Nanobody mutations against CRISPR-associated endonuclease Cas1

Target, from bacterial Cas1: MQLIDPKKFGLSSRTIIGKLSQNHFVIIKDRKSRIIMKDGNQILEQINLLHDNKQNIVISLATNAPVCSKATAFLMERGIDILSLEKH

Starting nanobody: QVQLVESGGGLVQAGGSLRLSCAASGITSSIIEDGWYRQAPGKERELVAGILTSLGLTYYADSVKGRFTISRDNAKNTVYLQMNSLKPEDTAVYYCAALDKADDDTDYWGQGTQVTVSS

Computed backbone of the complex, before any changes:
């Protein structure tokens, strides 16, 4: 995965995004706190900004945080796969 | 150019293990070889596992979490996928993938290696 500059997509410099392929991008959330619906909505806004700048891409969430069942369903309904992060 | 060659696939019974290898050759100085995908008949290609070397992280599809382990041998330009506790649902053609960090329009794929898990 190649890290990309989030500012190119109008995202905060604190946003961590990676490219897996030409058509597959990942938002990375490396944190201990659980991802809840508030976080799910923020992630969706970040996804929408990526789509505004690059069409025909798949976007995934990669996180080592627990994801609550509501946020999981919310993201999956929108075609957002959730990947598990591990320390290397 | 760059060529990716997968190996280590085969037929295995459920609960078994396989280790896939992906070797990169050619002009590899701008290549990030760091991911495994799979495609079952009639399904779309899906991500299985990958490495984000710059942050010291690995990532996995939920369906393989805790069963599969990705690793890299930088000296050999080789990426491995250790597959344990295999299930019939893991039956697919497995592809390794690489990015060219100098060319946003170029992705590299291997030819694939078949993994078949019998019950």
């Amino acid at each position: 995965m190649q890290l990309i500059d989030p500012k190119k997509f109008g995202l905060s410099s604190r946003t961590i995004i990676g490219k897996l392929s030409q058509n597959h991008f990942v938002i990375i959330k490396d944190r201990k706190s659980r991802i809840i619906m508030k976080d799910g909505n923020q992630i969706l806004e970040q996804i929408n900004l990526l789509h505004d700048n690059k069409q025909n891409i798949v976007i995934s969430l990669a996180t080592n945080a627990p994801v609550c069942s509501k946020a999981t369903a919310f993201l999956m309904e929108r075609g957002i796969d959730i990947l598990s992060l591990e320390k290397h | 150019q760059v060529q990716l060659v997968e190996s280590g696939g085969g037929l295995v019974q459920a609960g078994g293990s396989l280790r896939l290898s992906c070797a990169a050759s050619g002009i590899t100085s701008s290549i990030i070889e760091d991911g495994w995908y799979r495609q079952a008949p009639g399904k779309e290609r899906e991500l299985v596992a990958g490495i984000l070397t710059s942050l010291g992280l690995t990532y996995y599809a939920d369906s393989v979490k805790g069963r599969f382990t990705i690793s890299r041998d930088n000296a050999k330009n080789t990426v491995y996928l250790q597959m344990n506790s295999l299930k019939p649902e893991d039956t697919a053609v497995y592809y390794c993938a690489a990015l060219d960090k100098a060319d946003d329009d170029t992705d590299y794929w291997g030819q694939g290696t078949q993994v078949t898990v019998s019950s």

The site comprised the target's first three residues, the stretch from Lys19 to His24, and its C-terminal segment from Leu83 to His88. The nanobody's CDR2 and adjoining framework paired with that segment through backbone hydrogen bonds. CDR1 and CDR2 met the target's N-terminus, while CDR3 lay against its Lys19 to Gln22.

All structures and binding outcomes here were computed, and none was measured. Numbering is sequential along each chain rather than by an antibody scheme. Each trial mutated the best nanobody so far, the incumbent, and was compared with it.

Trial 1. With phenylalanine in place of Leu57 and tryptophan in place of Tyr59, both in CDR2, the modelled interface deteriorated sharply. Leu57 had rested on the target's Leu85 and Lys87, and Tyr59 on its Met1 and Leu20. The variant had no reliable pose, so crowding by the larger rings was only a possibility.

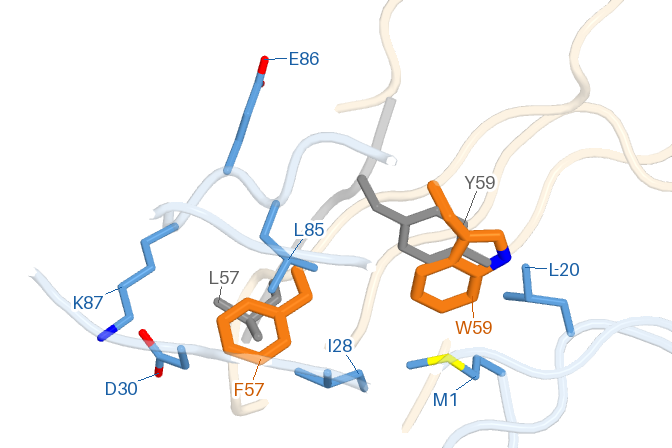
Phe57 and Trp59 near target Met1, Leu20, Leu85 and Lys87, with old side chains gray, new ones orange and target residues blue. The close-ups each come from a single predicted structure, whose polar contacts are dashed; the text follows the consensus of the predictions, so the two can differ.

Trial 2. Valine in place of Asp34 in CDR1, with phenylalanine in place of Leu52 in CDR2, ranked far lower. Asp34 had hydrogen-bonded to the backbone of target Met1, which a valine side chain cannot do, and Leu52 had touched Met1 and Leu3. The new pose was uncertain, and either mutation could have been responsible.

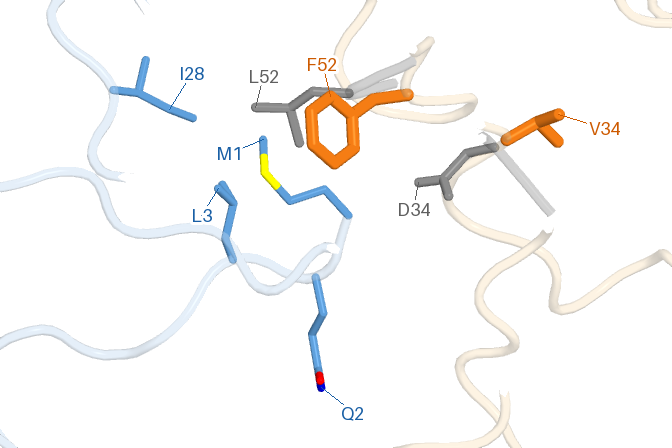
Val34 and Phe52 beside target Met1, Gln2 and Leu3.

Trial 3. Proline in place of Thr58 in CDR2 and isoleucine in place of Leu99 in CDR3 came out far behind in the prediction. Thr58 had paired with the backbone of target Glu86, and Leu99 had contacted its Leu20 and Ser21. Proline lacks a backbone NH and may have broken that pairing, although no dependable pose emerged.

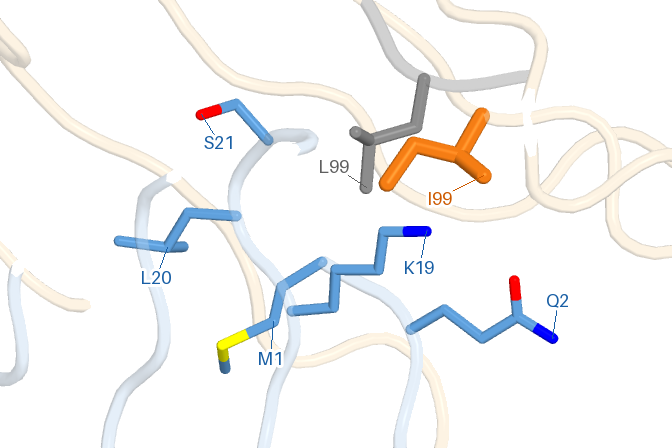
Ile99 near target Lys19, Leu20 and Ser21.

Trial 4. Valine in place of Leu57 and glycine in place of Tyr59 ranked much lower. The complex could not be modelled with confidence. Shortening both side chains plausibly removed nonpolar cover from the target's Met1, Leu20 and Leu85.

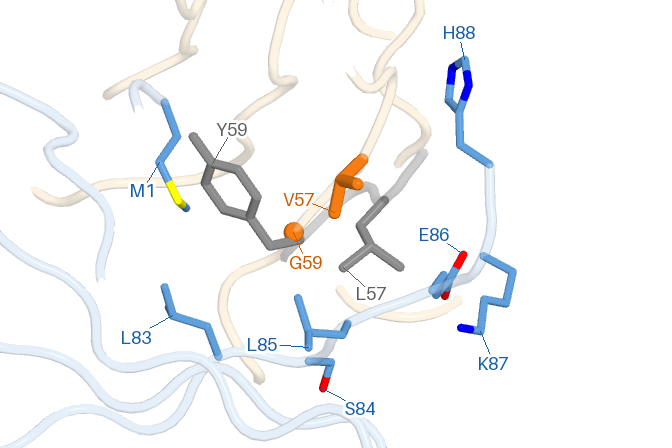
Val57 and Gly59, laid onto the incumbent's pose, near target Met1, Leu85 and Lys87.

Trial 5. Arginine in place of Tyr59, alone, made the modelled interface deteriorate badly. No trustworthy pose remained. Tyrosine had lain against the target's Met1 and Leu20, nonpolar neighbours that would probably accommodate a charge poorly.

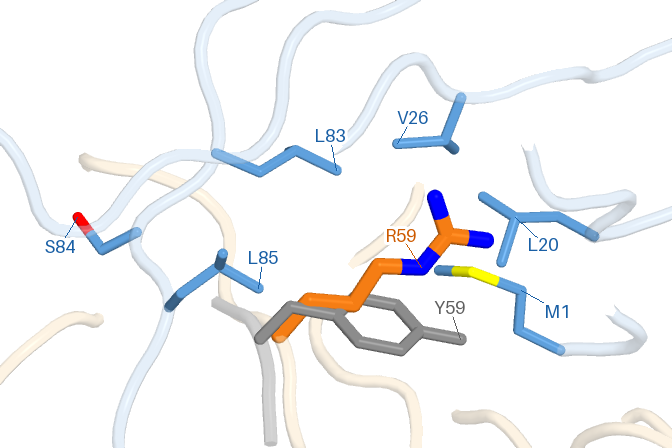
Arg59, laid onto the incumbent's pose, near target Met1, Leu20 and Val26.

Trial 6. Asparagine in place of Ser54 in CDR2, with isoleucine in place of Leu99, ranked lower. Ser54 had only grazed target Leu3, and the variant's pose was unresolved. Isoleucine, branched close to the backbone, may have fitted less well against target Leu20 and Ser21, but it was never tested alone.

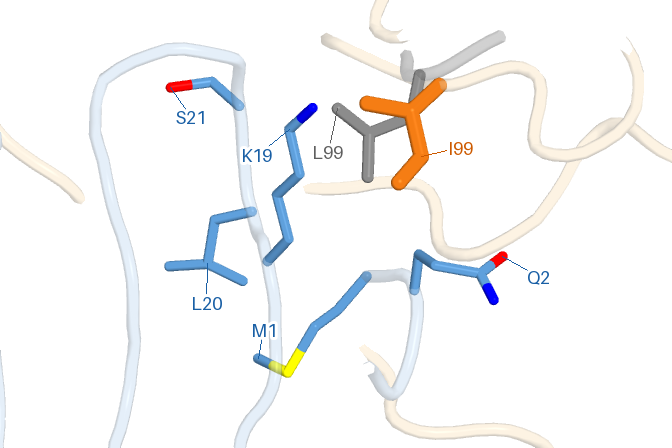
Ile99 beside target Gln2, Leu20 and Ser21.

Trial 7. Glycine in place of Leu52 fell far behind in the prediction. It left no side chain to meet the target's Met1 and Leu3 and may also have loosened CDR2. Without a credible pose, both explanations remained inferences.

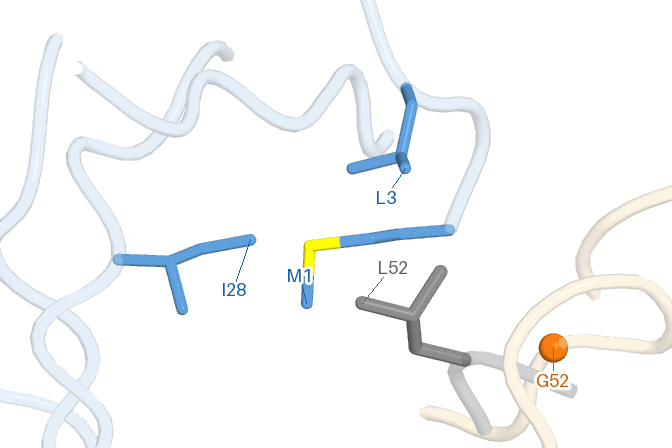
Gly52 near target Met1 and Leu3.

Trial 8. With leucine in place of Glu33 in CDR1 and aspartate in place of Leu52, the modelled interface improved greatly, and the variant became the incumbent. Position 33 made no lasting target contact in either form. Asp52 exchanged leucine's packing for a hydrogen bond to the backbone of target Met1, suggesting that a small acceptor suited this spot.

The nanobody's Tyr59 also gained contact with target Leu85, and its Lys101 with Gln2. Its Leu47 left target Leu20, and its Ile51 lost a backbone bond to Met1. Neither mutation was isolated, so the credit belonged to the pair.

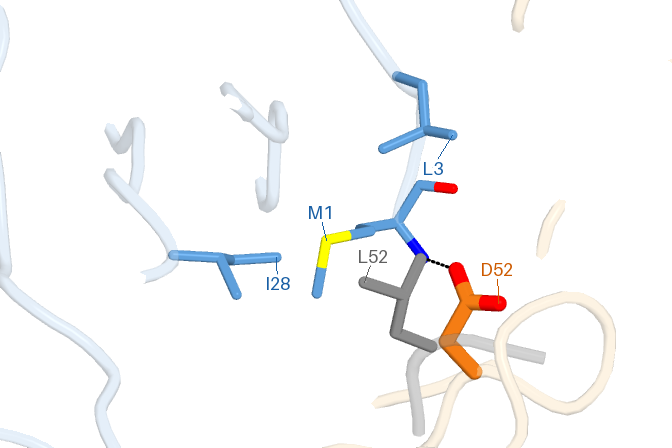
Asp52 beside target Met1, Leu3 and Ile28.

Trial 9. Glutamine in place of Leu99 came out about level in the prediction and was not kept. Leucine had rested against target Lys19 and Leu20. Glutamine hydrogen-bonded to both their backbones and to Gln2, and touched Gln2, Leu20 and Ser21. The nanobody's Tyr59 lost contact with target Leu85, which may have offset the new bonds.

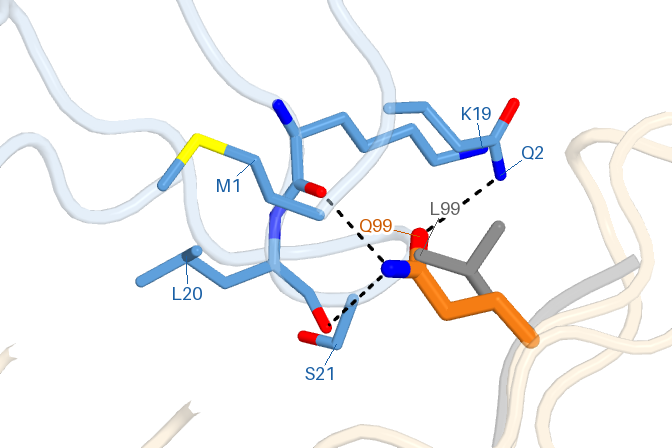
Gln99 among target Gln2, Lys19, Leu20 and Ser21.

Trial 10. Histidine in place of Asp107 in CDR3 ranked far lower. Aspartate had touched target Ser21 and Gln22 and hydrogen-bonded to the Gln22 backbone, whereas histidine kept only Ser21. The nanobody's Asp105 gained a salt bridge to target Lys19, but its Ile32, Tyr59 and Leu99 each lost packing. Asp107 therefore seemed to help seat the wider interface.

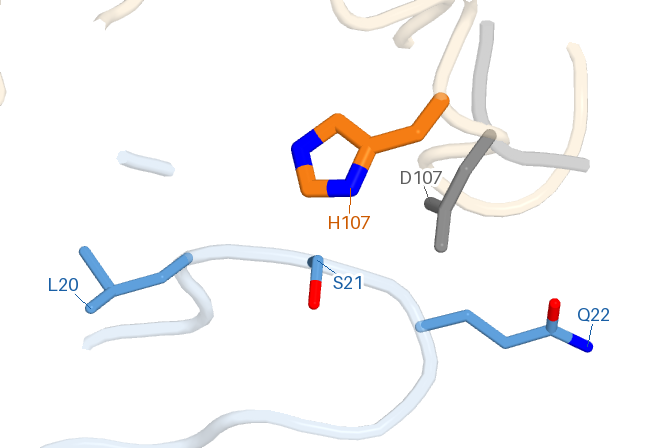
His107 near target Leu20, Ser21 and Gln22.

Trial 11. Tyrosine in place of Asp104 in CDR3 came out behind in the prediction. The backbone hydrogen bond to target Lys19 survived, but the salt bridge gave way to packing on Gln2, Ile4 and Lys19. The nanobody's Ile32 lost contact with target Gln2, perhaps because the bulky ring disturbed that corner.

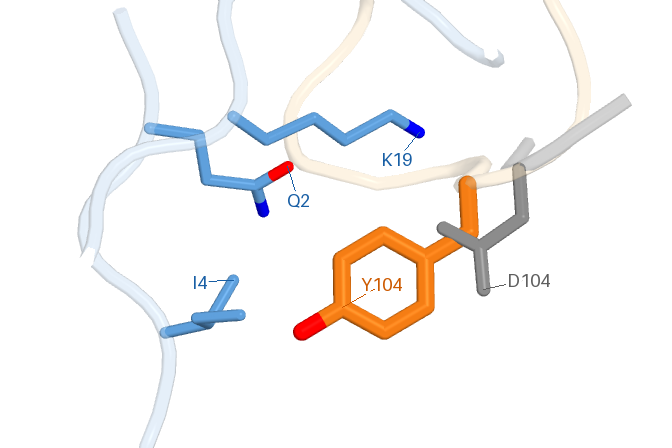
Tyr104 beside target Gln2, Ile4 and Lys19.

Trial 12. Arginine in place of Tyr59, now on the newer incumbent, again ranked far lower. Tyrosine had been covering the target's Met1, Leu20 and Leu85, and arginine gave no convincing pose. The repeat strengthened the inference that this patch disfavored a positive charge.

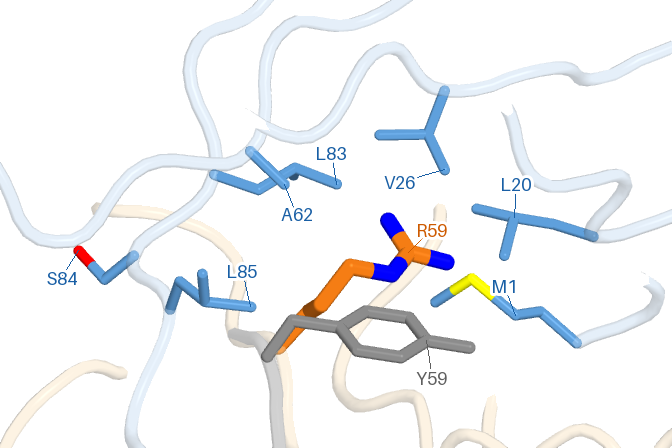
Arg59, laid onto the incumbent's pose, near target Met1, Leu20 and Leu85.

Trial 13. With valine in place of Ile32 in CDR1 and arginine in place of Leu57, the modelled interface deteriorated steeply. Arg57 kept leucine's contacts and added a salt bridge to target Asp30. Val32, however, lost target Gln2 and only brushed Met1, and the nanobody's Asp52 lost its bond to Met1. A weaker hold on the N-terminus may have outweighed the new bridge.

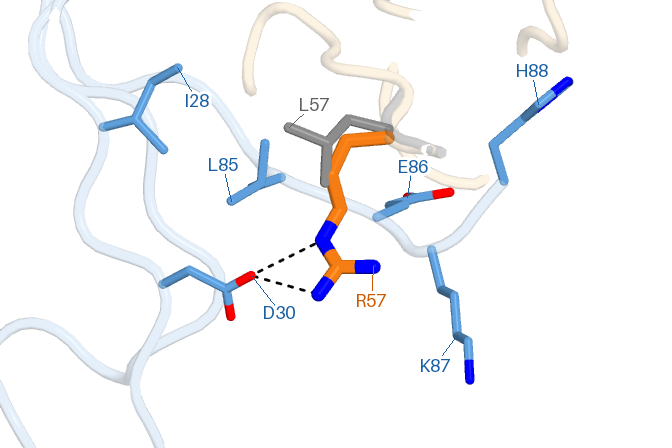
Arg57 near target Asp30, Leu85 and Lys87.

Trial 14. Isoleucine in place of Leu57 ranked higher and was carried forward. Leucine had touched target Leu85 and Lys87, while isoleucine touched only Leu85, so the contacts did not explain the gain. Isoleucine keeps leucine's nonpolar bulk and favors extended backbones, which may have suited the strand pairing.

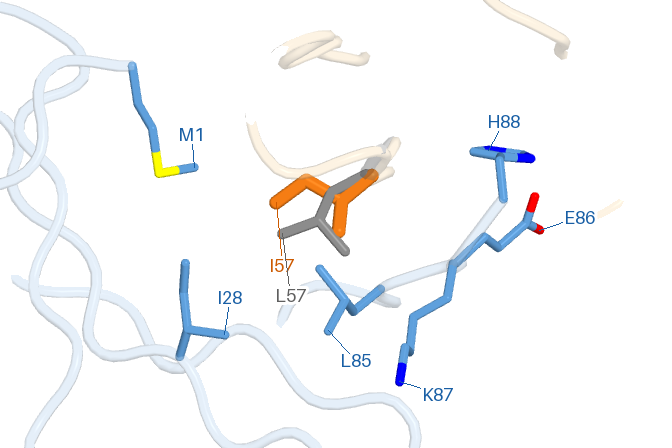
Ile57 beside target Leu85, Glu86 and Lys87.

Trial 15. Valine in place of Asp104 left the ranking essentially unchanged, and the incumbent stayed. The salt bridge to target Lys19 gave way to a backbone hydrogen bond, and the nanobody's Ile32 lost target Met1 and Gln2. The bridge thus appeared dispensable, making bulk a likelier explanation for tyrosine's result in trial 11.

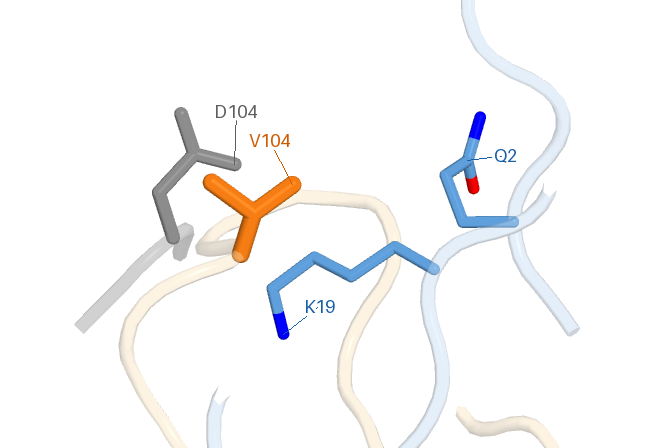
Val104 near target Gln2 and Lys19.

Trial 16. Serine in place of Ile57 and lysine in place of Thr58 came out far behind in the prediction. Serine scarcely reached target Leu85. Lysine kept the backbone pairing with target Glu86 but lost threonine's hydrogen bond and packing with His88. The nanobody's Asp52 also lost its bond to target Met1. Backbone pairing apparently needed support from the side chains, though the two mutations could not be separated.

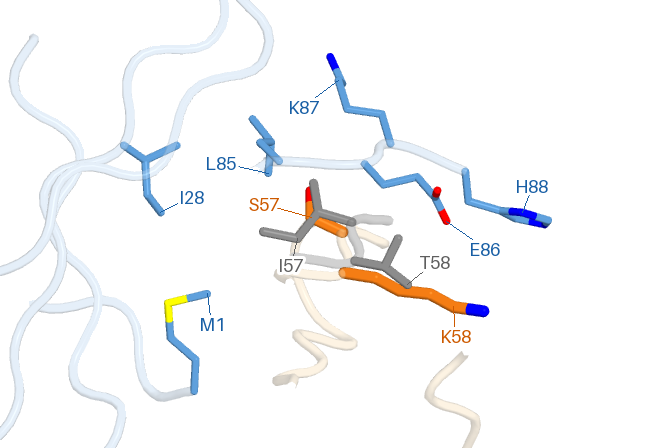
Ser57 and Lys58 along target Leu85, Glu86, Lys87 and His88.

Trial 17. With methionine in place of Tyr59 and glutamine in place of Leu99, the modelled interface improved, and both were kept. Met59 retained target Met1 and Leu20, gave up Leu85, and reached Val26, Ala62 and Leu83, as though its flexible chain fitted further into the nonpolar patch. Gln99 added contact with target Ser21 and a bond to the Lys19 backbone.

The nanobody's Tyr37 gained a hydrogen bond to target His24 and its Leu47 regained Leu20. Its Ile51 recovered the backbone bond to target Met1, while Asp52 lost its own. Glutamine's level result in trial 9 pointed toward methionine as the cause, but that test had used an earlier incumbent.

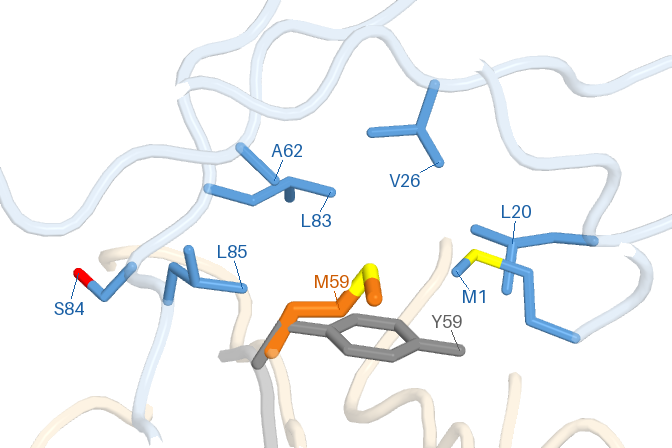
Met59 among target Met1, Leu20, Val26, Ala62 and Leu83.

The trial 17 variant was the best overall. It carried Leu33, Asp52, Ile57, Met59 and Gln99, ranked far higher than the start, and had a confidently predicted interface.

Final nanobody: QVQLVESGGGLVQAGGSLRLSCAASGITSSIILDGWYRQAPGKERELVAGIDTSLGITMYADSVKGRFTISRDNAKNTVYLQMNSLKPEDTAVYYCAAQDKADDDTDYWGQGTQVTVSS

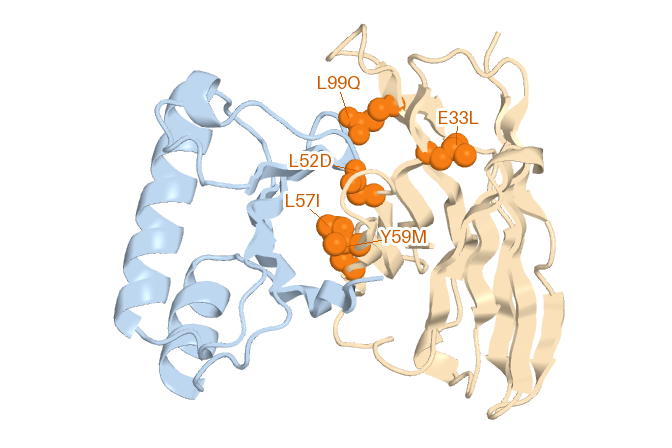
The final complex, with the target pale blue, the nanobody pale orange and side chains differing from the start as orange spheres.

The predictions favored a binder whose residues 56, 58 and 60 paired with the backbones of target His88, Glu86 and Ser84, supported by isoleucine at 57 and threonine at 58. The target's nonpolar patch around Met1, Leu20, Val26 and Leu83 suited an uncharged, flexible side chain such as methionine at 59, with Leu47 alongside. Target Met1 was best met by the binder's Ile32, Asp34 and Asp52, the last introduced together with Leu33. In CDR3, the predictions favored aspartate at 107 against target Gln22, and accepted leucine or glutamine at 99 and aspartate or valine at 104.

Mutations to avoid, on single tests, were glycine at 52, arginine at 59, tyrosine at 104 and histidine at 107. Proline at 58, and shrinking or enlarging both 57 and 59, were also disfavored, though only in paired mutations.